# Shaping a nanobody against a UPF0033 domain-containing protein

The target was a UPF0033 domain-containing protein from Actinomycetes: MSPPIGPVEDSDDPAPDLDARGLKCPLPVIRLARLARDLPAGTTLHVLADDPAAESDIPAWTRMRGHTVTLERRGGHTAYAVVLG

The starting nanobody, numbered sequentially along its chain, was: QVQLVESGGGLVQPGGSLRLSCAASGRGVDKYDMNWVRQPPGKGLEWVSGILDDGSFTVYADSVEGRFTIIRDNDKKMVYLQMTSLKTEDTAVYYCAKDNENSKSYEGLVYSEGQGTQVTVSS

A model of the two together, with the target as the first chain:
Amino acid sequence: MSPPIGPVEDSDDPAPDLDARGLKCPLPVIRLARLARDLPAGTTLHVLADDPAAESDIPAWTRMRGHTVTLERRGGHTAYAVVLG
Amino acid sequence: QVQLVESGGGLVQPGGSLRLSCAASGRGVDKYDMNWVRQPPGKGLEWVSGILDDGSFTVYADSVEGRFTIIRDNDKKMVYLQMTSLKTEDTAVYYCAKDNENSKSYEGLVYSEGQGTQVTVSS
Repeated sequence: MSPPIGPVEDSDDPAPDLDARGLKCPLPVIRLARLARDLPAGTTLHVLADDPAAESDIPAWTRMRGHTVTLERRGGHTAYAVVLG
Repeated sequence: QVQLVESGGGLVQPGGSLRLSCAASGRGVDKYDMNWVRQPPGKGLEWVSGILDDGSFTVYADSVEGRFTIIRDNDKKMVYLQMTSLKTEDTAVYYCAKDNENSKSYEGLVYSEGQGTQVTVSS
């Protein structure tokens, strides 16, 4: 069973592994890269960000690292599912 | 008290190169993600580049990508900004800043209390 994590703003999103809403470029991708460094391949990370630059930065980082990402825009933010390679 | 100390600026012609250095007096910068930020004359701060504490990921503003390289040497507790193909619009005071994870943007990073290092690109 998953542990409870704080309130979910959008009912479609699981509680994120990284909540980067309110962070501006370059901080969302920097914080994601830092979090991912210590995690095994196959891990899925859920990330929220609202800076439009993250929609370019995060996918570029995943391509560089051999990870994969899907994203879905929500009202007010974008949700990312990153699978570590 | 620990201060970040920037150095290596100077006057250079367009197309020239400089390497800026950033060191912590008394304590190293090796414990933090680090950034370079610049302030052009009469303008606000503009983020330039960032690097993770272990050097495993670097990121650049579009305006400098391909021309600038951020480098760290954790054994020497130094961060550098290697600048090439300099342009007049790169003229600014350059600061390094540490990310203590409380910041929401590059303006809120932890900067030195010093004056930074001046880069002037002029014919």

All structures and binding effects described here were computed, not measured.

## CDR3 and CDR2 along the target's Leu27 to Arg37 helix

The first design made the replacement Ser103Leu in the binder's CDR3 loop, where serine had a backbone hydrogen bond with target Arg31. Predicted binding improved, and this design became the reference, the basis for further replacements. Leucine only brushed target Leu23, Leu27 and Arg31, but binder Asn100 and Glu101 gained backbone hydrogen bonds with that arginine, and binder Tyr106 settled against target Pro26. The benefit may have come from this loop adjustment, although Glu101 lost its salt bridge to target Arg34.

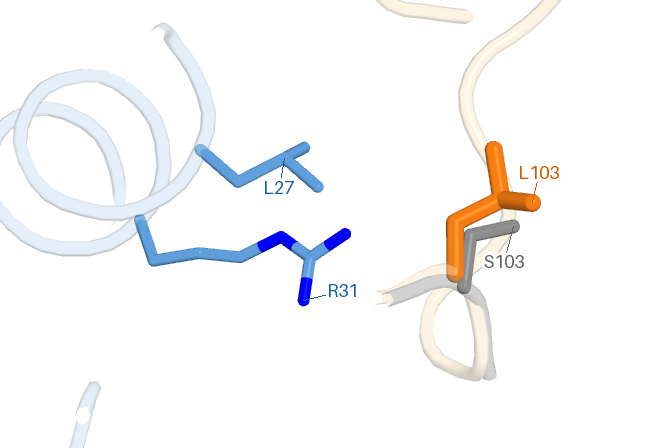
Ser103Leu, with the old side chain in gray, the new one in orange, and target Leu27 and Arg31 in blue. These views use one predicted model apiece and draw its polar contacts as dashes; the text goes by what most predictions agree on, which may be fewer bonds.

Leu52Asp + Asp53Pro + Leu103Ile + Lys104Ser altered CDR2 and CDR3 together. Leu52 had rested on target Ile30 and Ala33, Asp53 had paired with target Arg37, Leu103 had made glancing contacts, and Lys104 had engaged target Leu23 and Lys24. Predicted affinity was far lower. No reliable binding arrangement emerged; a charge beside nonpolar residues or a lost salt bridge could have been responsible, but neither was tested alone here.

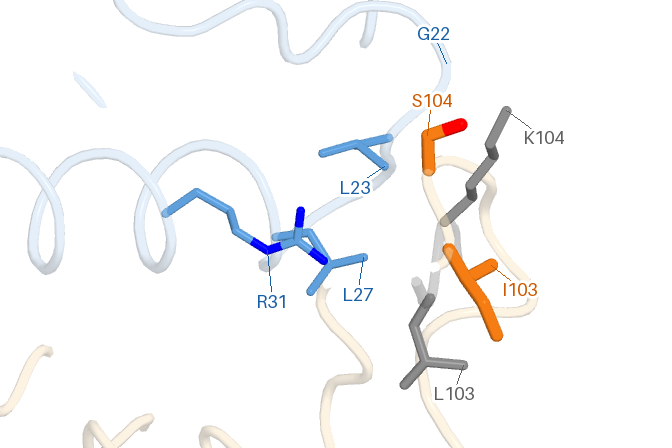
Lys104Ser and Leu103Ile beside target Gly22, Leu23, Leu27 and Arg31.

Asp54Tyr exchanged a CDR2 aspartate that formed a salt bridge with target Arg37. The design was predicted to bind worse. It could not be placed on the target with confidence, possibly because neutral tyrosine could not replace the charge pairing.

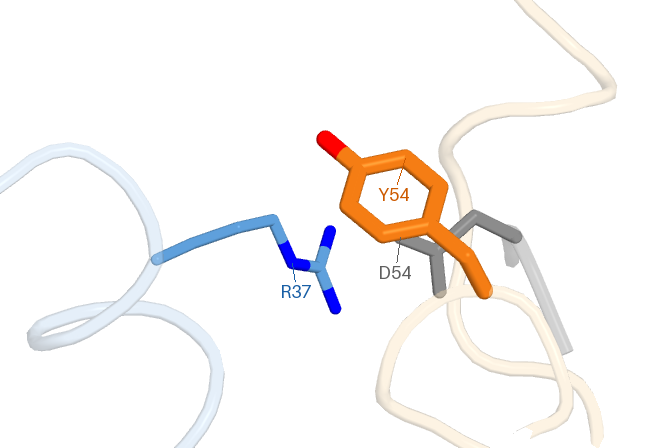
Asp54Tyr beside target Arg37.

## The surface around target Ile30

Lys31Asp + Asp33Thr + Asn35Trp + Phe57Tyr changed the CDR1 region and CDR2. Lys31 and Asn35 had lacked stable contacts, Asp33 had paired with target Arg34, and Phe57 had lain against target Val29, Ile30, Ala33, Trp61 and Met64. Predicted affinity increased, and all four replacements entered the reference. Trp35 reached target Pro26, Leu27 and Ile30, while Tyr57 kept the phenylalanine's partners except Ile30. Thr33 gave up the salt bridge and grazed target Ile30, and Asp31 found no lasting partner. Burial of nonpolar surface by the broad tryptophan ring was a plausible reason, but its contribution was not isolated.

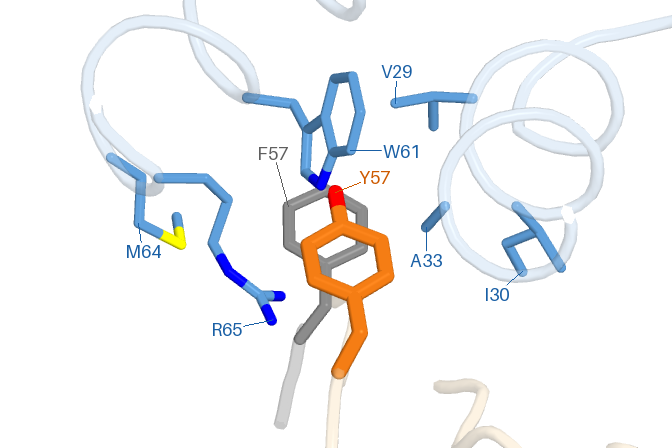
Phe57Tyr among target Val29, Ile30, Ala33, Trp61, Met64 and Arg65.

## The target's arginines

Asp53Tyr replaced the CDR2 carboxylate that bridged target Arg34 and Arg37. Predicted binding was greatly reduced. Tyrosine leaned on Arg37 without supplying a charge, and binder Asp54 also lost its salt bridge there. This basic patch apparently needed charge pairing more than added bulk.

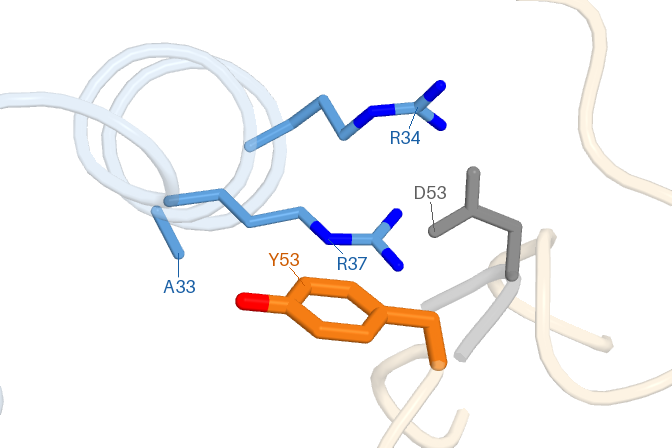
Asp53Tyr near target Ala33, Arg34 and Arg37.

The next design carried Asp54Tyr + Ser56Ala + Tyr106Asp + Glu107Asp. Asp54 and Glu107 had formed salt bridges with target Arg37 and Lys24, respectively, Ser56 had a backbone hydrogen bond with target Arg65, and Tyr106 had skimmed target Cys25 and Leu27. It was predicted to bind far worse. No dependable complex was modelled. Asp54Tyr, already unfavorable alone, probably contributed.

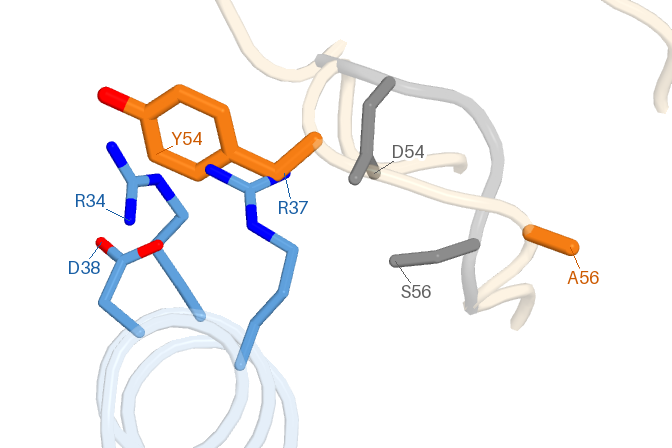
Asp54Tyr and Ser56Ala, laid onto the earlier design's pose, with target Arg34, Arg37 and Asp38.

Ser56Asp put an acid at the CDR2 position that shared a backbone hydrogen bond with target Arg65. Predicted affinity decreased. The bond survived, but no salt bridge formed. Binder Leu52 shifted from target Arg34 to Ile30, and CDR3 lost its packing on target Leu27 and its backbone bond to target Lys24, suggesting a less favorable seating of the binder.

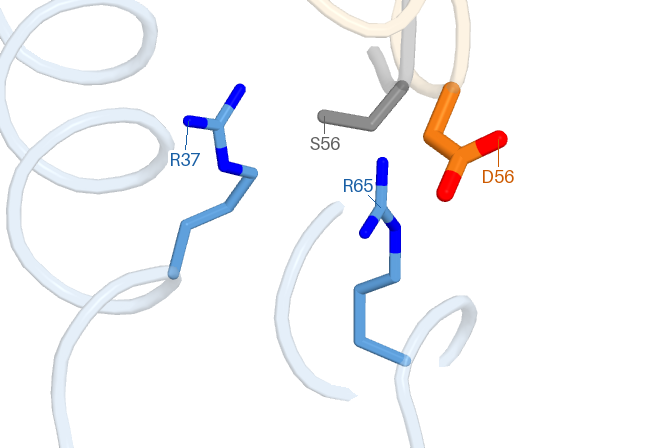
Ser56Asp with target Arg37 and Arg65.

Asp99Thr, in CDR3, replaced the salt-bridge partner of target Arg31. Predicted affinity fell sharply. Threonine made no persistent contact, and a new backbone hydrogen bond between binder Leu103 and that arginine seemingly could not make up for the missing charge.

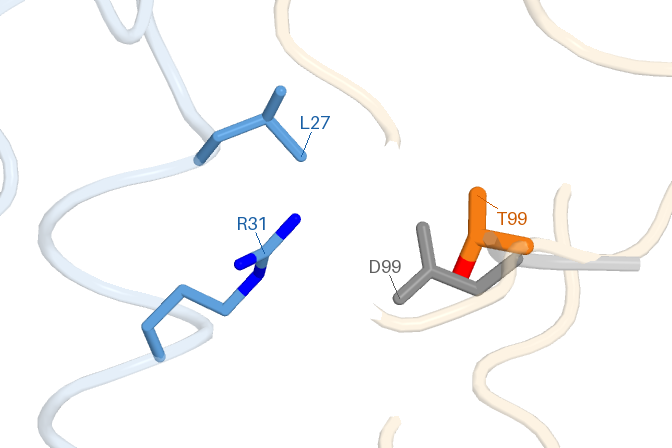
Asp99Thr near target Leu27 and Arg31.

## The target loop at Leu23 and Lys24

Lys104Leu changed a CDR3 residue that lay against target Leu23 and bonded backbone to backbone with target Lys24. The design was predicted to bind much worse. Leucine kept the Leu23 contact, but the hydrogen bond disappeared, as did the packing of binder Leu103 on target Leu27 and binder Ser105 on target Lys24. Since leucine has the same backbone groups, the lysine side chain may have helped position the loop.

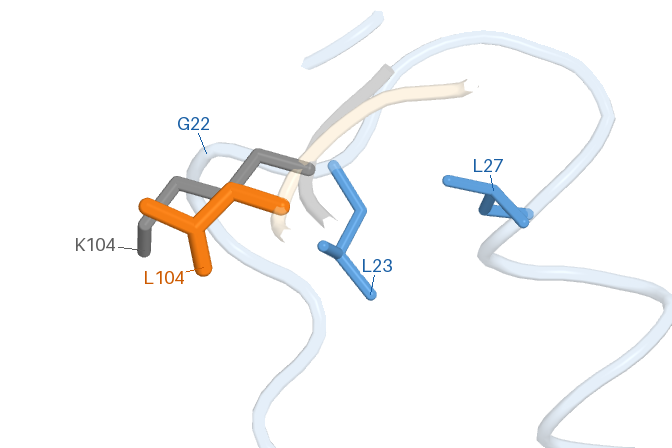
Lys104Leu beside target Gly22, Leu23 and Leu27.

Asp53Tyr + Leu103Glu + Lys104Leu + Ser105Trp changed the partner of target Arg34 and Arg37, along with the CDR3 stretch touching target Leu27, Leu23 and Lys24. Predicted binding was strongly reduced. The model found no convincing placement, consistent with the separate penalties of Asp53Tyr and Lys104Leu.

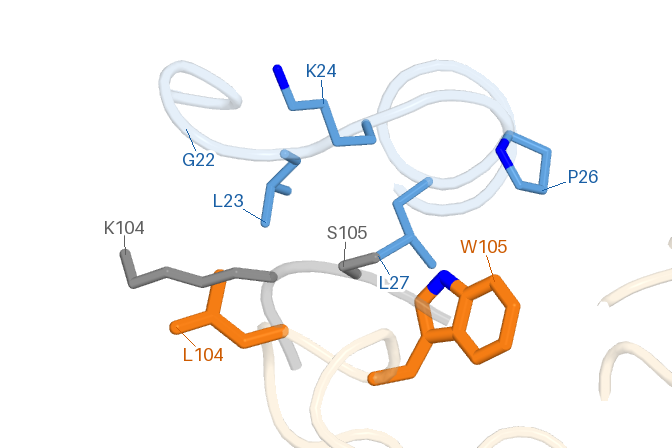
Lys104Leu and Ser105Trp with target Gly22, Leu23, Lys24, Pro26 and Leu27.

## CDR2 beside target Ala33 and Arg65

Leu52Ile moved a branch in the side chain that rested on target Ala33 and Arg34. Predicted affinity was lower. Isoleucine contacted target Ile30 and Ala33 instead, and binder Leu103 no longer packed against target Leu27. Branching nearer the backbone may have disturbed the fit.

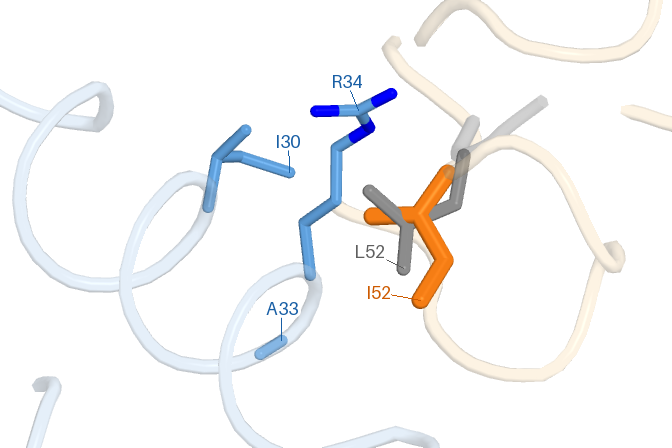
Leu52Ile against target Ile30, Ala33 and Arg34.

Leu52Trp placed a large aromatic ring at the same contact with target Ala33 and Arg34. Predicted affinity decreased steeply. No trustworthy pose resulted, perhaps because the ring lacked room. Together with isoleucine, this suggested that shape mattered here beyond hydrophobicity alone.

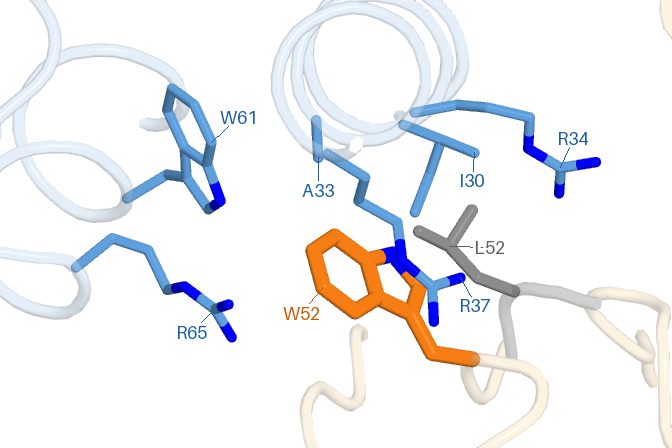
Leu52Trp with target Ile30, Ala33, Arg34, Arg37, Trp61 and Arg65.

Ser56Arg introduced a positive charge where serine had its backbone hydrogen bond with target Arg65. Predicted binding was reduced. The bond remained, but the two arginines sat close together and probably repelled each other. Because aspartate had also been unfavorable, the position seemed to suit a small, neutral residue.

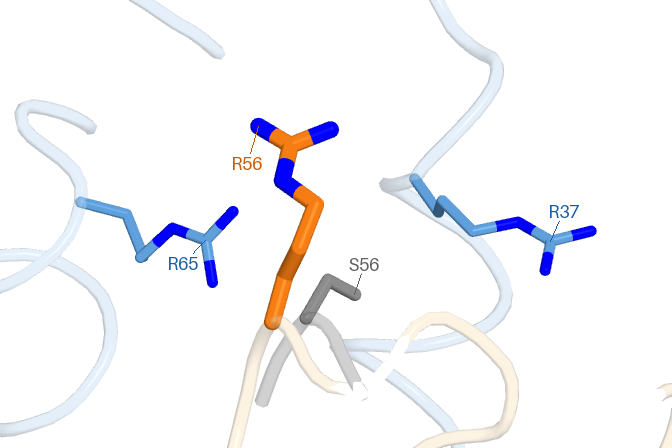
Ser56Arg with target Arg37 and Arg65.

## CDR3 around target Leu27

Asp53Tyr + Asp99Tyr + Leu103Met + Lys104Leu replaced the acids paired with target Arg31, Arg34 and Arg37, plus the residues touching target Leu27, Leu23 and Lys24. This design was predicted to bind far worse. Its placement was uncertain, but single replacements at binder positions 53, 99 and 104 had each been costly, so several losses likely combined.

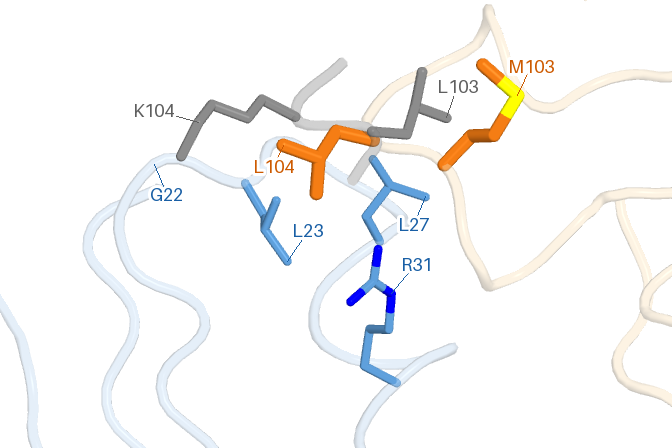
Lys104Leu and Leu103Met near target Gly22, Leu23, Leu27 and Arg31.

Tyr106Phe removed the hydroxyl from a CDR3 ring that only lightly touched target Cys25 and Leu27. Predicted affinity was higher, and the design became the reference. Phenylalanine packed against target Pro26 and Leu27, while binder Leu52 took over a contact with target Ile30 from binder Val59. Without a polar group to bury, the ring probably sat more easily on this nonpolar patch.

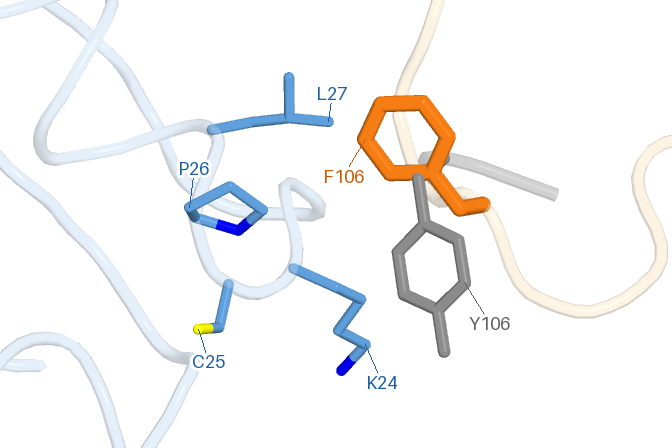
Tyr106Phe beside target Lys24, Cys25, Pro26 and Leu27.

Phe106Met swapped that ring on target Pro26 and Leu27 for a flexible side chain. Predicted binding was essentially unchanged, and the reference kept phenylalanine. Methionine held the same contacts, and binder Glu101 regained its salt bridge to target Arg34. Nonpolar character seemed to matter more than aromaticity.

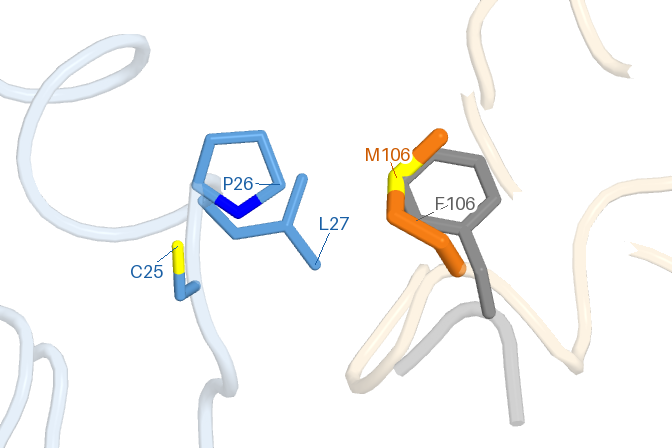
Phe106Met beside target Cys25, Pro26 and Leu27.

## Binder positions near target Ile30 and Arg34

Gly50Arg added a long, charged side chain at the start of CDR2, where glycine had scarcely reached target Ile30. Predicted affinity was much lower. The complex could not be modelled confidently; arginine may have crowded a largely nonpolar part of the interface.

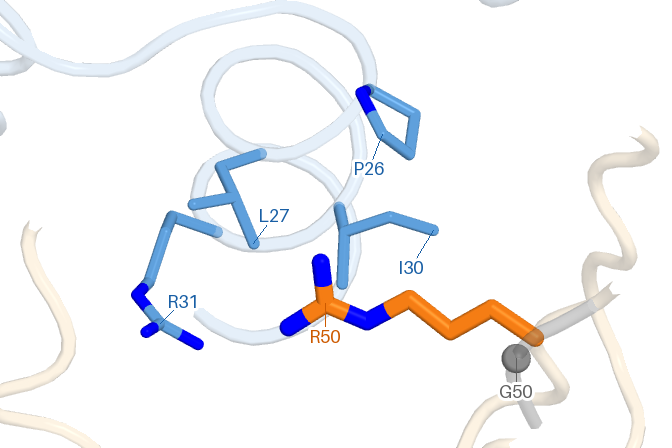
Gly50Arg with target Pro26, Leu27, Ile30 and Arg31.

Asp31Leu changed a CDR1 residue that had only marginal contact with target Arg34. Predicted affinity stayed about the same, and the reference was retained. Leucine's contact was equally faint, suggesting a peripheral position.

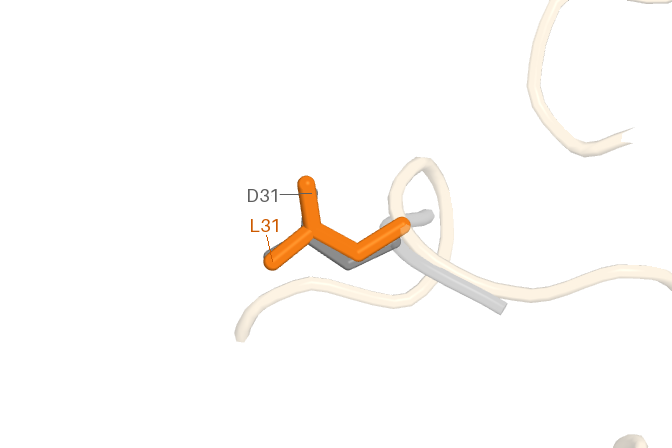
Asp31Leu, with no target residue close enough to be drawn.

## What the target wanted from a binder

The best design carried Lys31Asp + Asp33Thr + Asn35Trp + Phe57Tyr + Ser103Leu + Tyr106Phe. It was predicted to bind far better than the starting nanobody, with moderate confidence in the modelled interface.

Its sequence was: QVQLVESGGGLVQPGGSLRLSCAASGRGVDDYTMWWVRQPPGKGLEWVSGILDDGSYTVYADSVEGRFTIIRDNDKKMVYLQMTSLKTEDTAVYYCAKDNENLKSFEGLVYSEGQGTQVTVSS

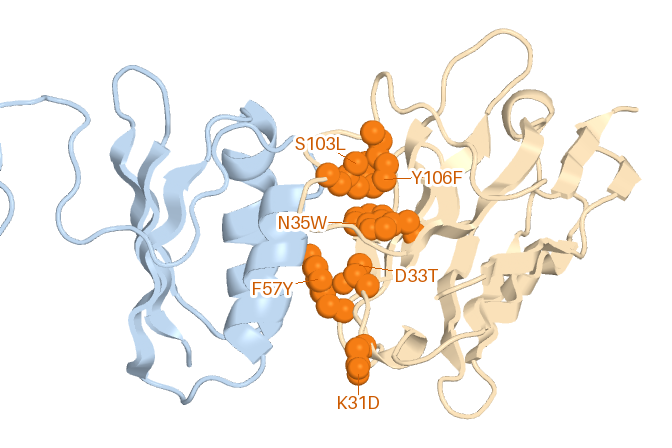
The whole final complex, with the target in pale blue, the binder in pale orange, and side chains that differ from the start as orange spheres.

The predictions favored a nonpolar contact surface accompanied by acids. Binder Trp35 and Phe106 covered target Pro26 and Leu27, with Leu103 also on Leu27, and methionine served about equally at 106. Binder Leu52 and Tyr57 covered target Ile30 and Ala33, the tyrosine extending to target Trp61 and Met64. Aspartates at binder positions 53, 54 and 99 met the charges of target Arg31, Arg34 and Arg37, while Lys104 held a backbone bond to the target loop.

The predictions disfavored trading those aspartates for neutral residues, charging binder position 56, reshaping Leu52, replacing Lys104 with leucine, or putting arginine in place of Gly50. Overall, they favored adding nonpolar contact around target Pro26 and Leu27 while preserving the salt bridges of binder Asp53, Asp54 and Asp99.